Q: What is the target?

A: YukD, a protein of the WXG100 secretion system from Lachnospiraceae, or possibly one domain of it. The site spans a strand and a neighbouring helix.

Q: The target sequence is: MDNKLIIRFRNVKLNQEYDIEVPADLTANELIYGLKNSFKLDINMDDPKECFLRAENPIALIRGEADLTSLGLRDGSVIFYEK

The starting antibody Fv, numbered sequentially along each chain, is: VH: QVQLVQSGAEVKKPGSSVKVSCKASGGTKDKSLLGWVRQAPGQGLEWVGSVNISAFMVNYARKFQGRVTITADKSSNIAYMELTSLRFEDTAVYYCARENERDDDDDDDDYSHYHIVWGQGTTVTVSS VL: QSALTQPPSASGSPGQSVTISCTGTYNNVGGYDSFSWYQQHAGKVPKLMIFEDSKRTSGVPDRFSGSKSGNTASLTVSGLQAEDEADYYCSSSAISLIEMVFGGGTKLTVL

Backbone model:
Amino acid sequence: MDNKLIIRFRNVKLNQEYDIEVPADLTANELIYGLKNSFKLDINMDDPKECFLRAENPIALIRGEADLTSLGLRDGSVIFYEK
Amino acid sequence: QVQLVQSGAEVKKPGSSVKVSCKASGGTKDKSLLGWVRQAPGQGLEWVGSVNISAFMVNYARKFQGRVTITADKSSNIAYMELTSLRFEDTAVYYCARENERDDDDDDDDYSHYHIVWGQGTTVTVSS
Amino acid sequence: QSALTQPPSASGSPGQSVTISCTGTYNNVGGYDSFSWYQQHAGKVPKLMIFEDSKRTSGVPDRFSGSKSGNTASLTVSGLQAEDEADYYCSSSAISLIEMVFGGGTKLTVL
């Protein structure tokens, strides 16, 4: 099995949702950068106060260098951009 | 400046799989989103899916979910689209497409340089 | 948007103006979908002509213009020339190359 996750990305302000397939061993920072780059998000990657996203299923804060599986993310997890 | 070169035409039987490649040259590393669009003979355009090559993040059109796999190799700047369980209606030209990156050094409005670069297309024919 | 409707054909004589419509359906939300227009000559790859409803891609002549009113986008080709004979596709998406929806295409014939 290719260690992949199907997660949902939600841009709350724009009321948009996307199902995305990502490697499960991606780090939180890599996920945030990938989302920023793909969806044109206004996130300052160099500011620790901005470089995070909120998740549900489970409730979690996506930040840092832990991989997605270590953060508890699984198929059906939702990542929110609320800015 | 960005060029997209796709693999050659394929003839396949129903039930088999096809893997199409798309190599990008030129452009910057920060602009990594690549889309796949197909066009059946005499028909319109249909989005299949997209990959962000930098993060290997993939979005699939709902119609193809479960039959298509899009991958990429960041080091070679090659993206792949594999379609399985081929049917006669999968006969189409498959295109890759990529945004041209904005020039942050330009004195003018960057939007005047925006465009989408298309590969030459890969014809996939499904026949028995 | 879930579907885009275009007329299957349009025509005009050289020097005239032709407008091609593209009508979508709204979802119940205030998304930021924008319309694009692609030109495709027979046997060629598509070419982006208009993006973000009305902006022309570099190198596209001024006689191509795009507009949007409500859920309907329009491509107007003025000063029609023989080389404008092609298929024209509208598309909509909030983010280019992700979740793209295409219209069925309009064959433009220059009489």

How do they meet?

A: Heavy CDR-H2 lies against the target's strand around E21 and its helix around G34, while light CDR-L3 covers target Y18 and F39. All structures and binding effects here are predictions, not measurements, and may be mistaken.

Q: What happens with heavy V to T at position 58 plus light I to V at 98?

A: Heavy V58 pairs backbones with target E21, and light I98 packs against target Y18 and F39. The mutant is predicted to impair binding greatly. Those contacts persist and threonine adds a hydrogen bond to E21, but heavy N59 loses its bond to target D19. Neither mutation can yet be blamed.

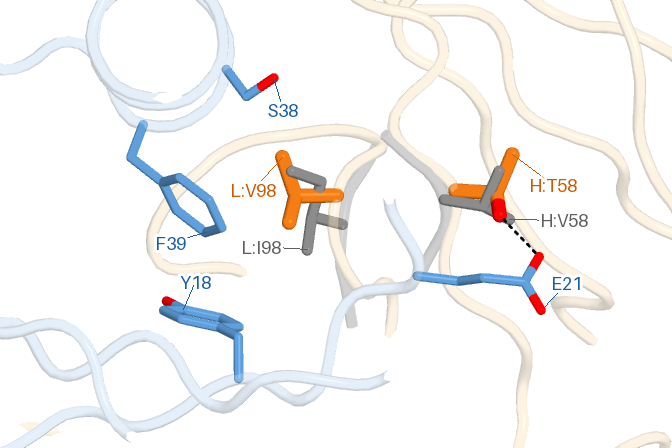
Light I98V and heavy V58T near target Y18, E21 and F39, with old side chains gray, new ones orange and target residues blue. Throughout, dashed lines are the polar contacts of just the one model drawn; a bond that most other predictions lack is treated as absent in the text.

Q: And heavy V to T at 58 alone?

A: From the same backbone pairing, it is predicted to impair binding, though less. The extra bond to target E21 forms again, so contacts don't explain the loss. The pair's larger drop probably involves light V98.

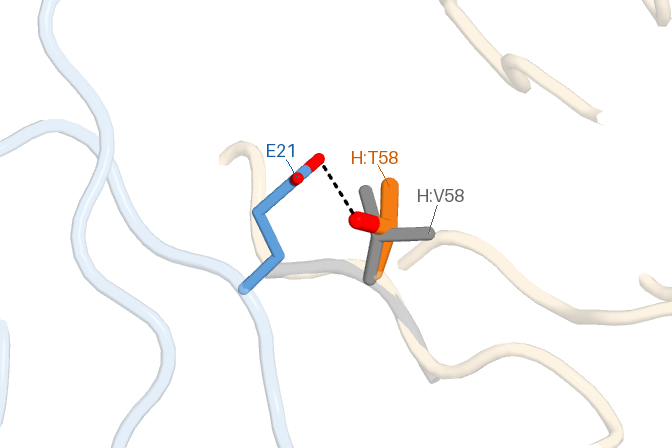
Heavy V58T beside target E21.

Q: What about light V to I at 29, G to S at 31, Y to N at 32 and I to P at 98?

A: Light V29 grazes target N15, light G31 has no steady contact, light Y32 rests on target L14, and light I98 on Y18 and F39. Together they are predicted to impair binding severely. The asparagine and proline only skim the target, and light I95 leaves F39, suggesting that lost hydrophobic packing is responsible.

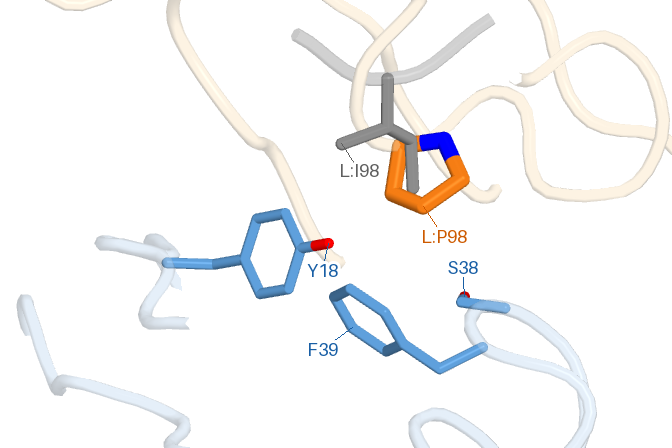
Light I98P near target Y18, S38 and F39.

Q: Heavy M to I at 57, with light G to Y at 30?

A: The methionine sits against target V22, G34 and L35; the glycine makes no lasting contact. This is predicted to improve binding and becomes the working design. Isoleucine adds target I20, and tyrosine reaches target N15. A branched side chain may fit the hydrophobic patch between strand and helix better, but either mutation could supply the gain.

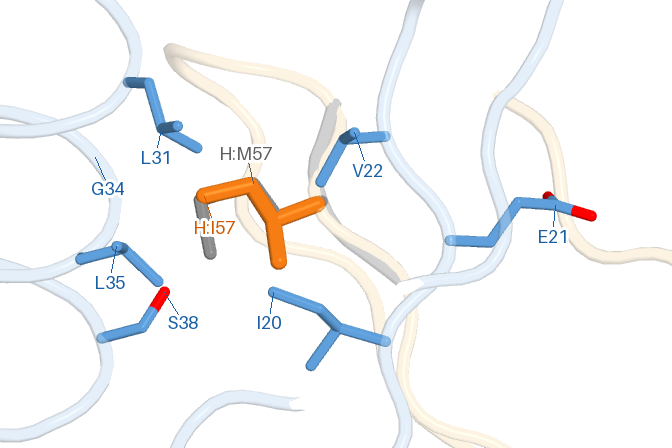
Heavy M57I among target I20, V22, G34 and L35.

Q: Heavy E to L at 101?

A: The glutamate has no steady target contact. Replacing it is predicted to improve binding, so the leucine is carried forward. It makes no contact either, but light S96 gains a hydrogen bond to the target's S38 backbone. The benefit seems indirect, perhaps through reshaping the acidic CDR-H3.

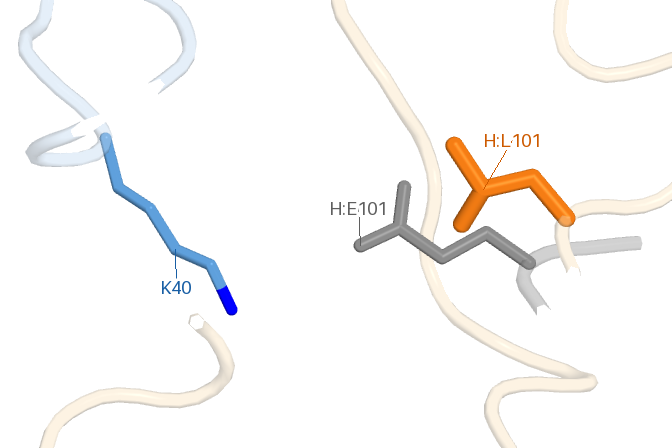
Heavy E101L near target K40.

Q: How does light I to V at 98 fare by itself?

A: The isoleucine now packs against target S38 and F39. Shortening it is predicted to impair binding sharply. Valine just brushes S38, and light S96 loses its hydrogen bond. That extra carbon apparently provides necessary reach.

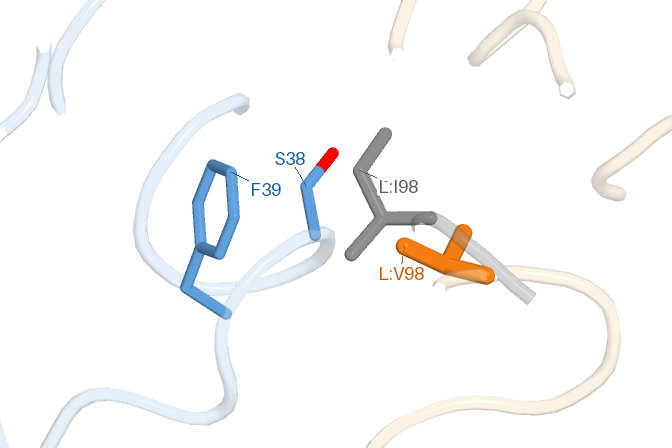
Light I98V beside target S38 and F39.

Q: Heavy A to T at 55?

A: The alanine lightly touches target P23, L26, E30 and G34. Threonine is predicted to impair binding greatly. No reliable pose emerges, so crowding against the helix is only a guess.

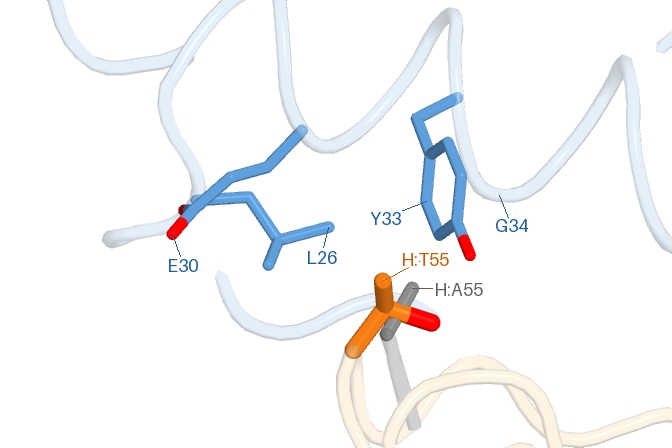
Heavy A55T near target L26, E30, Y33 and G34.

Q: Light L to F at 97?

A: The leucine sits clear of the target, and binding is predicted to stay about the same. Phenylalanine also stays clear. The pose shifts, possibly trading the light S96 bond for contacts from heavy D30 to target Y33 and N37. The working design stands.

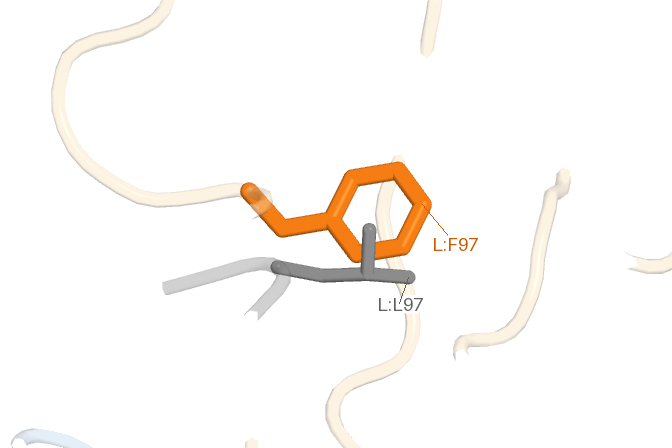
Light L97F, with no target residue close enough to draw.

Q: What of heavy N to W at 59 and Y to D at 111, with light D to W at 33 and I to W at 98?

A: Heavy N59 skims target Y18, D19 and I20, and heavy Y111 lies against target K40. Light D33 grazes target Q16, while light I98 holds S38 and F39. The set is predicted to impair binding. In a shifted pose, heavy W59 covers target Y18, I20, S38 and F39, light W98 moves to target E17, and the other two lose contact. The tryptophans may be competing for space.

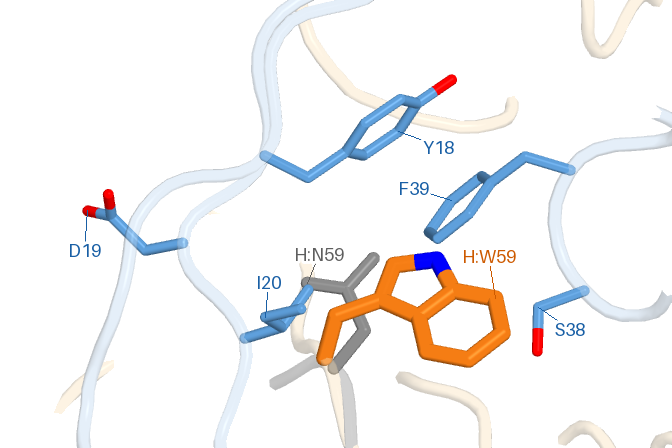
Heavy N59W near target Y18, I20, S38 and F39.

Q: Heavy N to H at 59, plus light A to Y at 94?

A: The asparagine skims the target's strand; the alanine has no steady partner. These are predicted to impair binding substantially. Histidine packs against target I20 and F39, and tyrosine against target L14 and Q16, yet the light S96 bond disappears. The added bulk may disturb CDR-L3's seating.

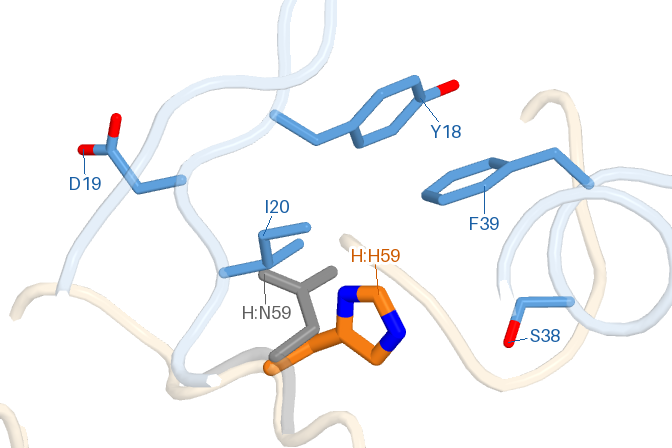
Heavy N59H near target I20 and F39.

Q: Heavy F to L at 56 and Y to E at 111, with light Y to F at 30 and I to V at 95?

A: Heavy F56 rests on target P23, heavy Y111 and light I95 on target K40, and light Y30 bonds to the target's Q16 backbone. Binding is predicted to be essentially unchanged, and nothing is kept. The pose shifts: leucine retains P23, glutamate loses K40, phenylalanine grazes target N15 and valine meets target F39. Gains and losses may cancel.

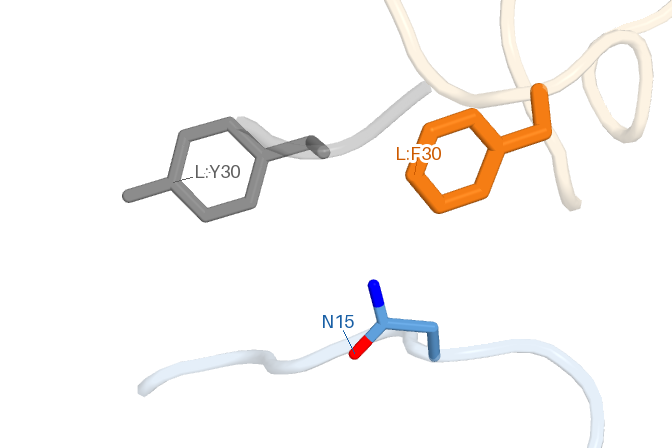
Light Y30F near target N15, with the old binder laid onto the new pose.

Q: Heavy S to K at 54 and F to G at 56, with light Y to H at 32 and E to S at 99?

A: Heavy F56 packs against target P23 and light E99 against target Y18; the others have no steady contact. The combination is predicted to improve binding and becomes the working design. Serine keeps Y18, glycine barely meets P23, and lysine and histidine stay clear. Contacts don't explain the gain, though reduced negative charge might suit this acidic target.

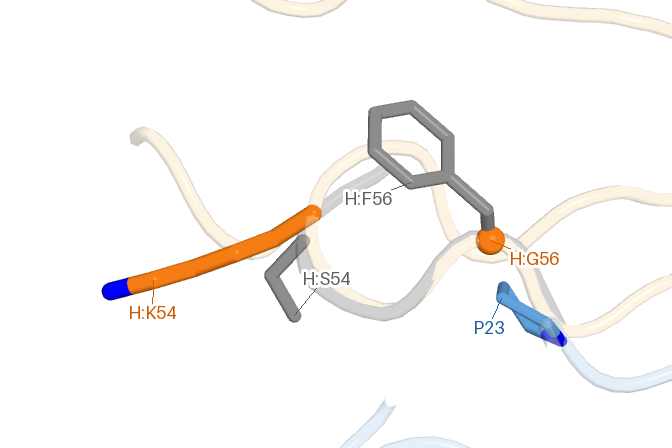
Heavy F56G and S54K near target P23.

Q: Heavy N to H at 52 together with A to T at 55?

A: The asparagine hydrogen-bonds to target S38, and the alanine brushes target P23, L26 and G34. The pair is predicted to leave binding much as it is, and is not kept. Histidine packs against target Y33 and N37, and threonine against L26 and G34, perhaps offsetting the lost bond.

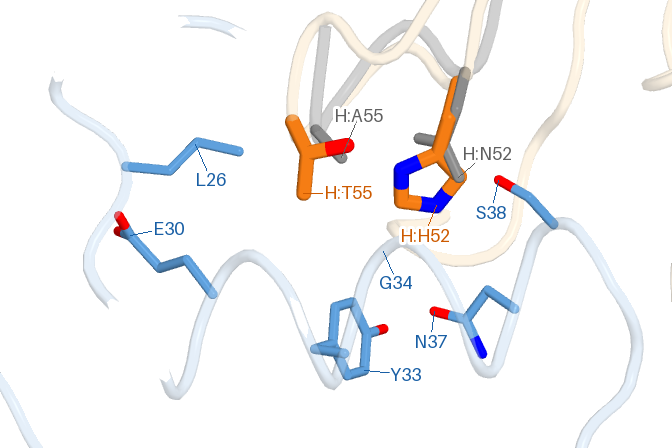
Heavy N52H and A55T near target L26, Y33, G34 and N37.

Q: And heavy A to T at 55 without the histidine?

A: Replacing that lightly touching alanine is predicted to impair binding greatly. Threonine presses on target G34, heavy I57 loses target L35, and heavy K31 nears the like-charged target K40. The larger residue seems to displace the loop, which heavy H52 apparently compensates for.

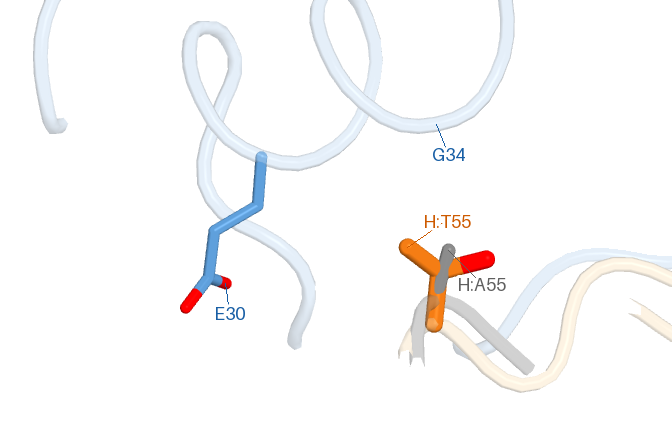
Heavy A55T beside target E30 and G34.

Q: Heavy A to T at 55 with light L to F at 97?

A: The alanine brushes the target, while the leucine stays clear. This mutant is predicted to impair binding severely. It yields no trustworthy pose, and the earlier single mutants point to threonine as the likely cause.

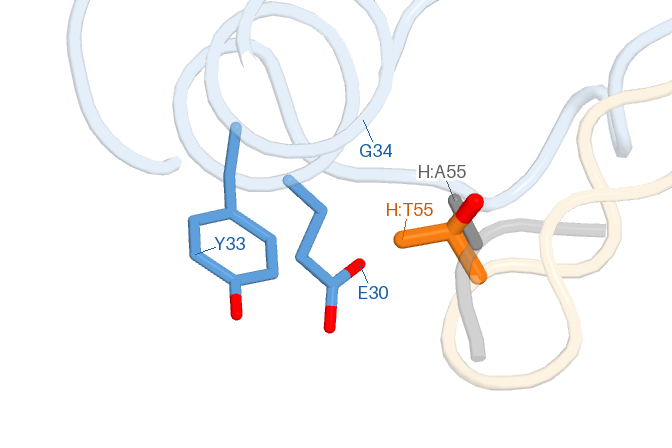
Heavy A55T near target E30, Y33 and G34.

Q: Heavy D to S at 106, with light S to G at 99?

A: The aspartate has no steady contact; light S99 packs against target Y18. The mutations are predicted to impair binding. Neither new residue engages the target, so losing Y18 is a plausible cause, though not isolated.

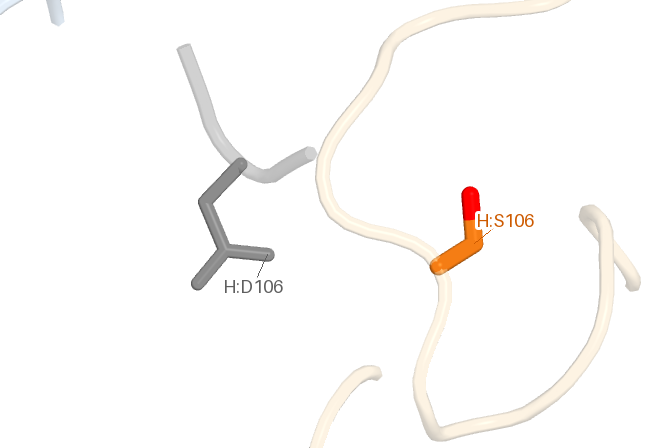
Heavy D106S, with the old binder laid onto the new pose and no target residue close enough to draw.

Q: Which design is best overall?

A: The working design, with heavy K54, G56, I57 and L101 and light Y30, H32 and S99. It is predicted to improve binding greatly over the start, with a confidently modelled interface.

Its sequence is: VH: QVQLVQSGAEVKKPGSSVKVSCKASGGTKDKSLLGWVRQAPGQGLEWVGSVNIKAGIVNYARKFQGRVTITADKSSNIAYMELTSLRFEDTAVYYCARENLRDDDDDDDDYSHYHIVWGQGTTVTVSS VL: QSALTQPPSASGSPGQSVTISCTGTYNNVYGHDSFSWYQQHAGKVPKLMIFEDSKRTSGVPDRFSGSKSGNTASLTVSGLQAEDEADYYCSSSAISLISMVFGGGTKLTVL

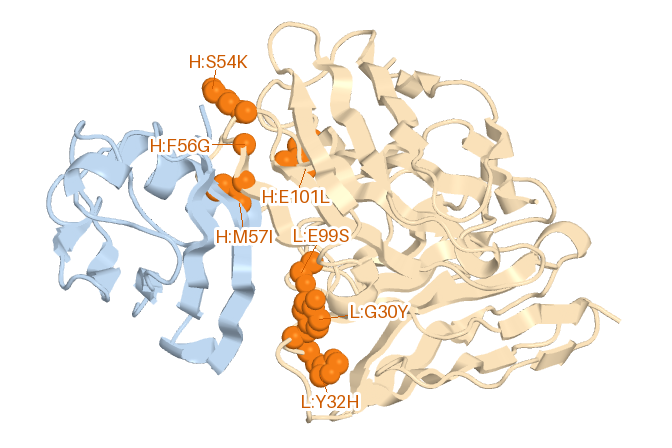
The final complex, with the target pale blue, the binder pale orange and changed side chains as orange spheres.

Q: What does this target want from a binder?

A: The predictions favor hydrophobic packing on both sides of its helix: heavy I57 against target I20, G34 and L35, and light I98 against target S38 and F39. Heavy V58 pairs backbones with target E21, while polar heavy N52 and light S96 hydrogen-bond to target S38. Target K40 takes a salt bridge from heavy E99 and packing from heavy Y111 and light I95, and a small serine at light 99 suffices for target Y18.

They disfavor shortening light I98, threonine at heavy 58, and threonine at heavy 55 unless heavy H52 accompanies it. Rings at heavy 59 also fare poorly, though they appear only alongside other mutations.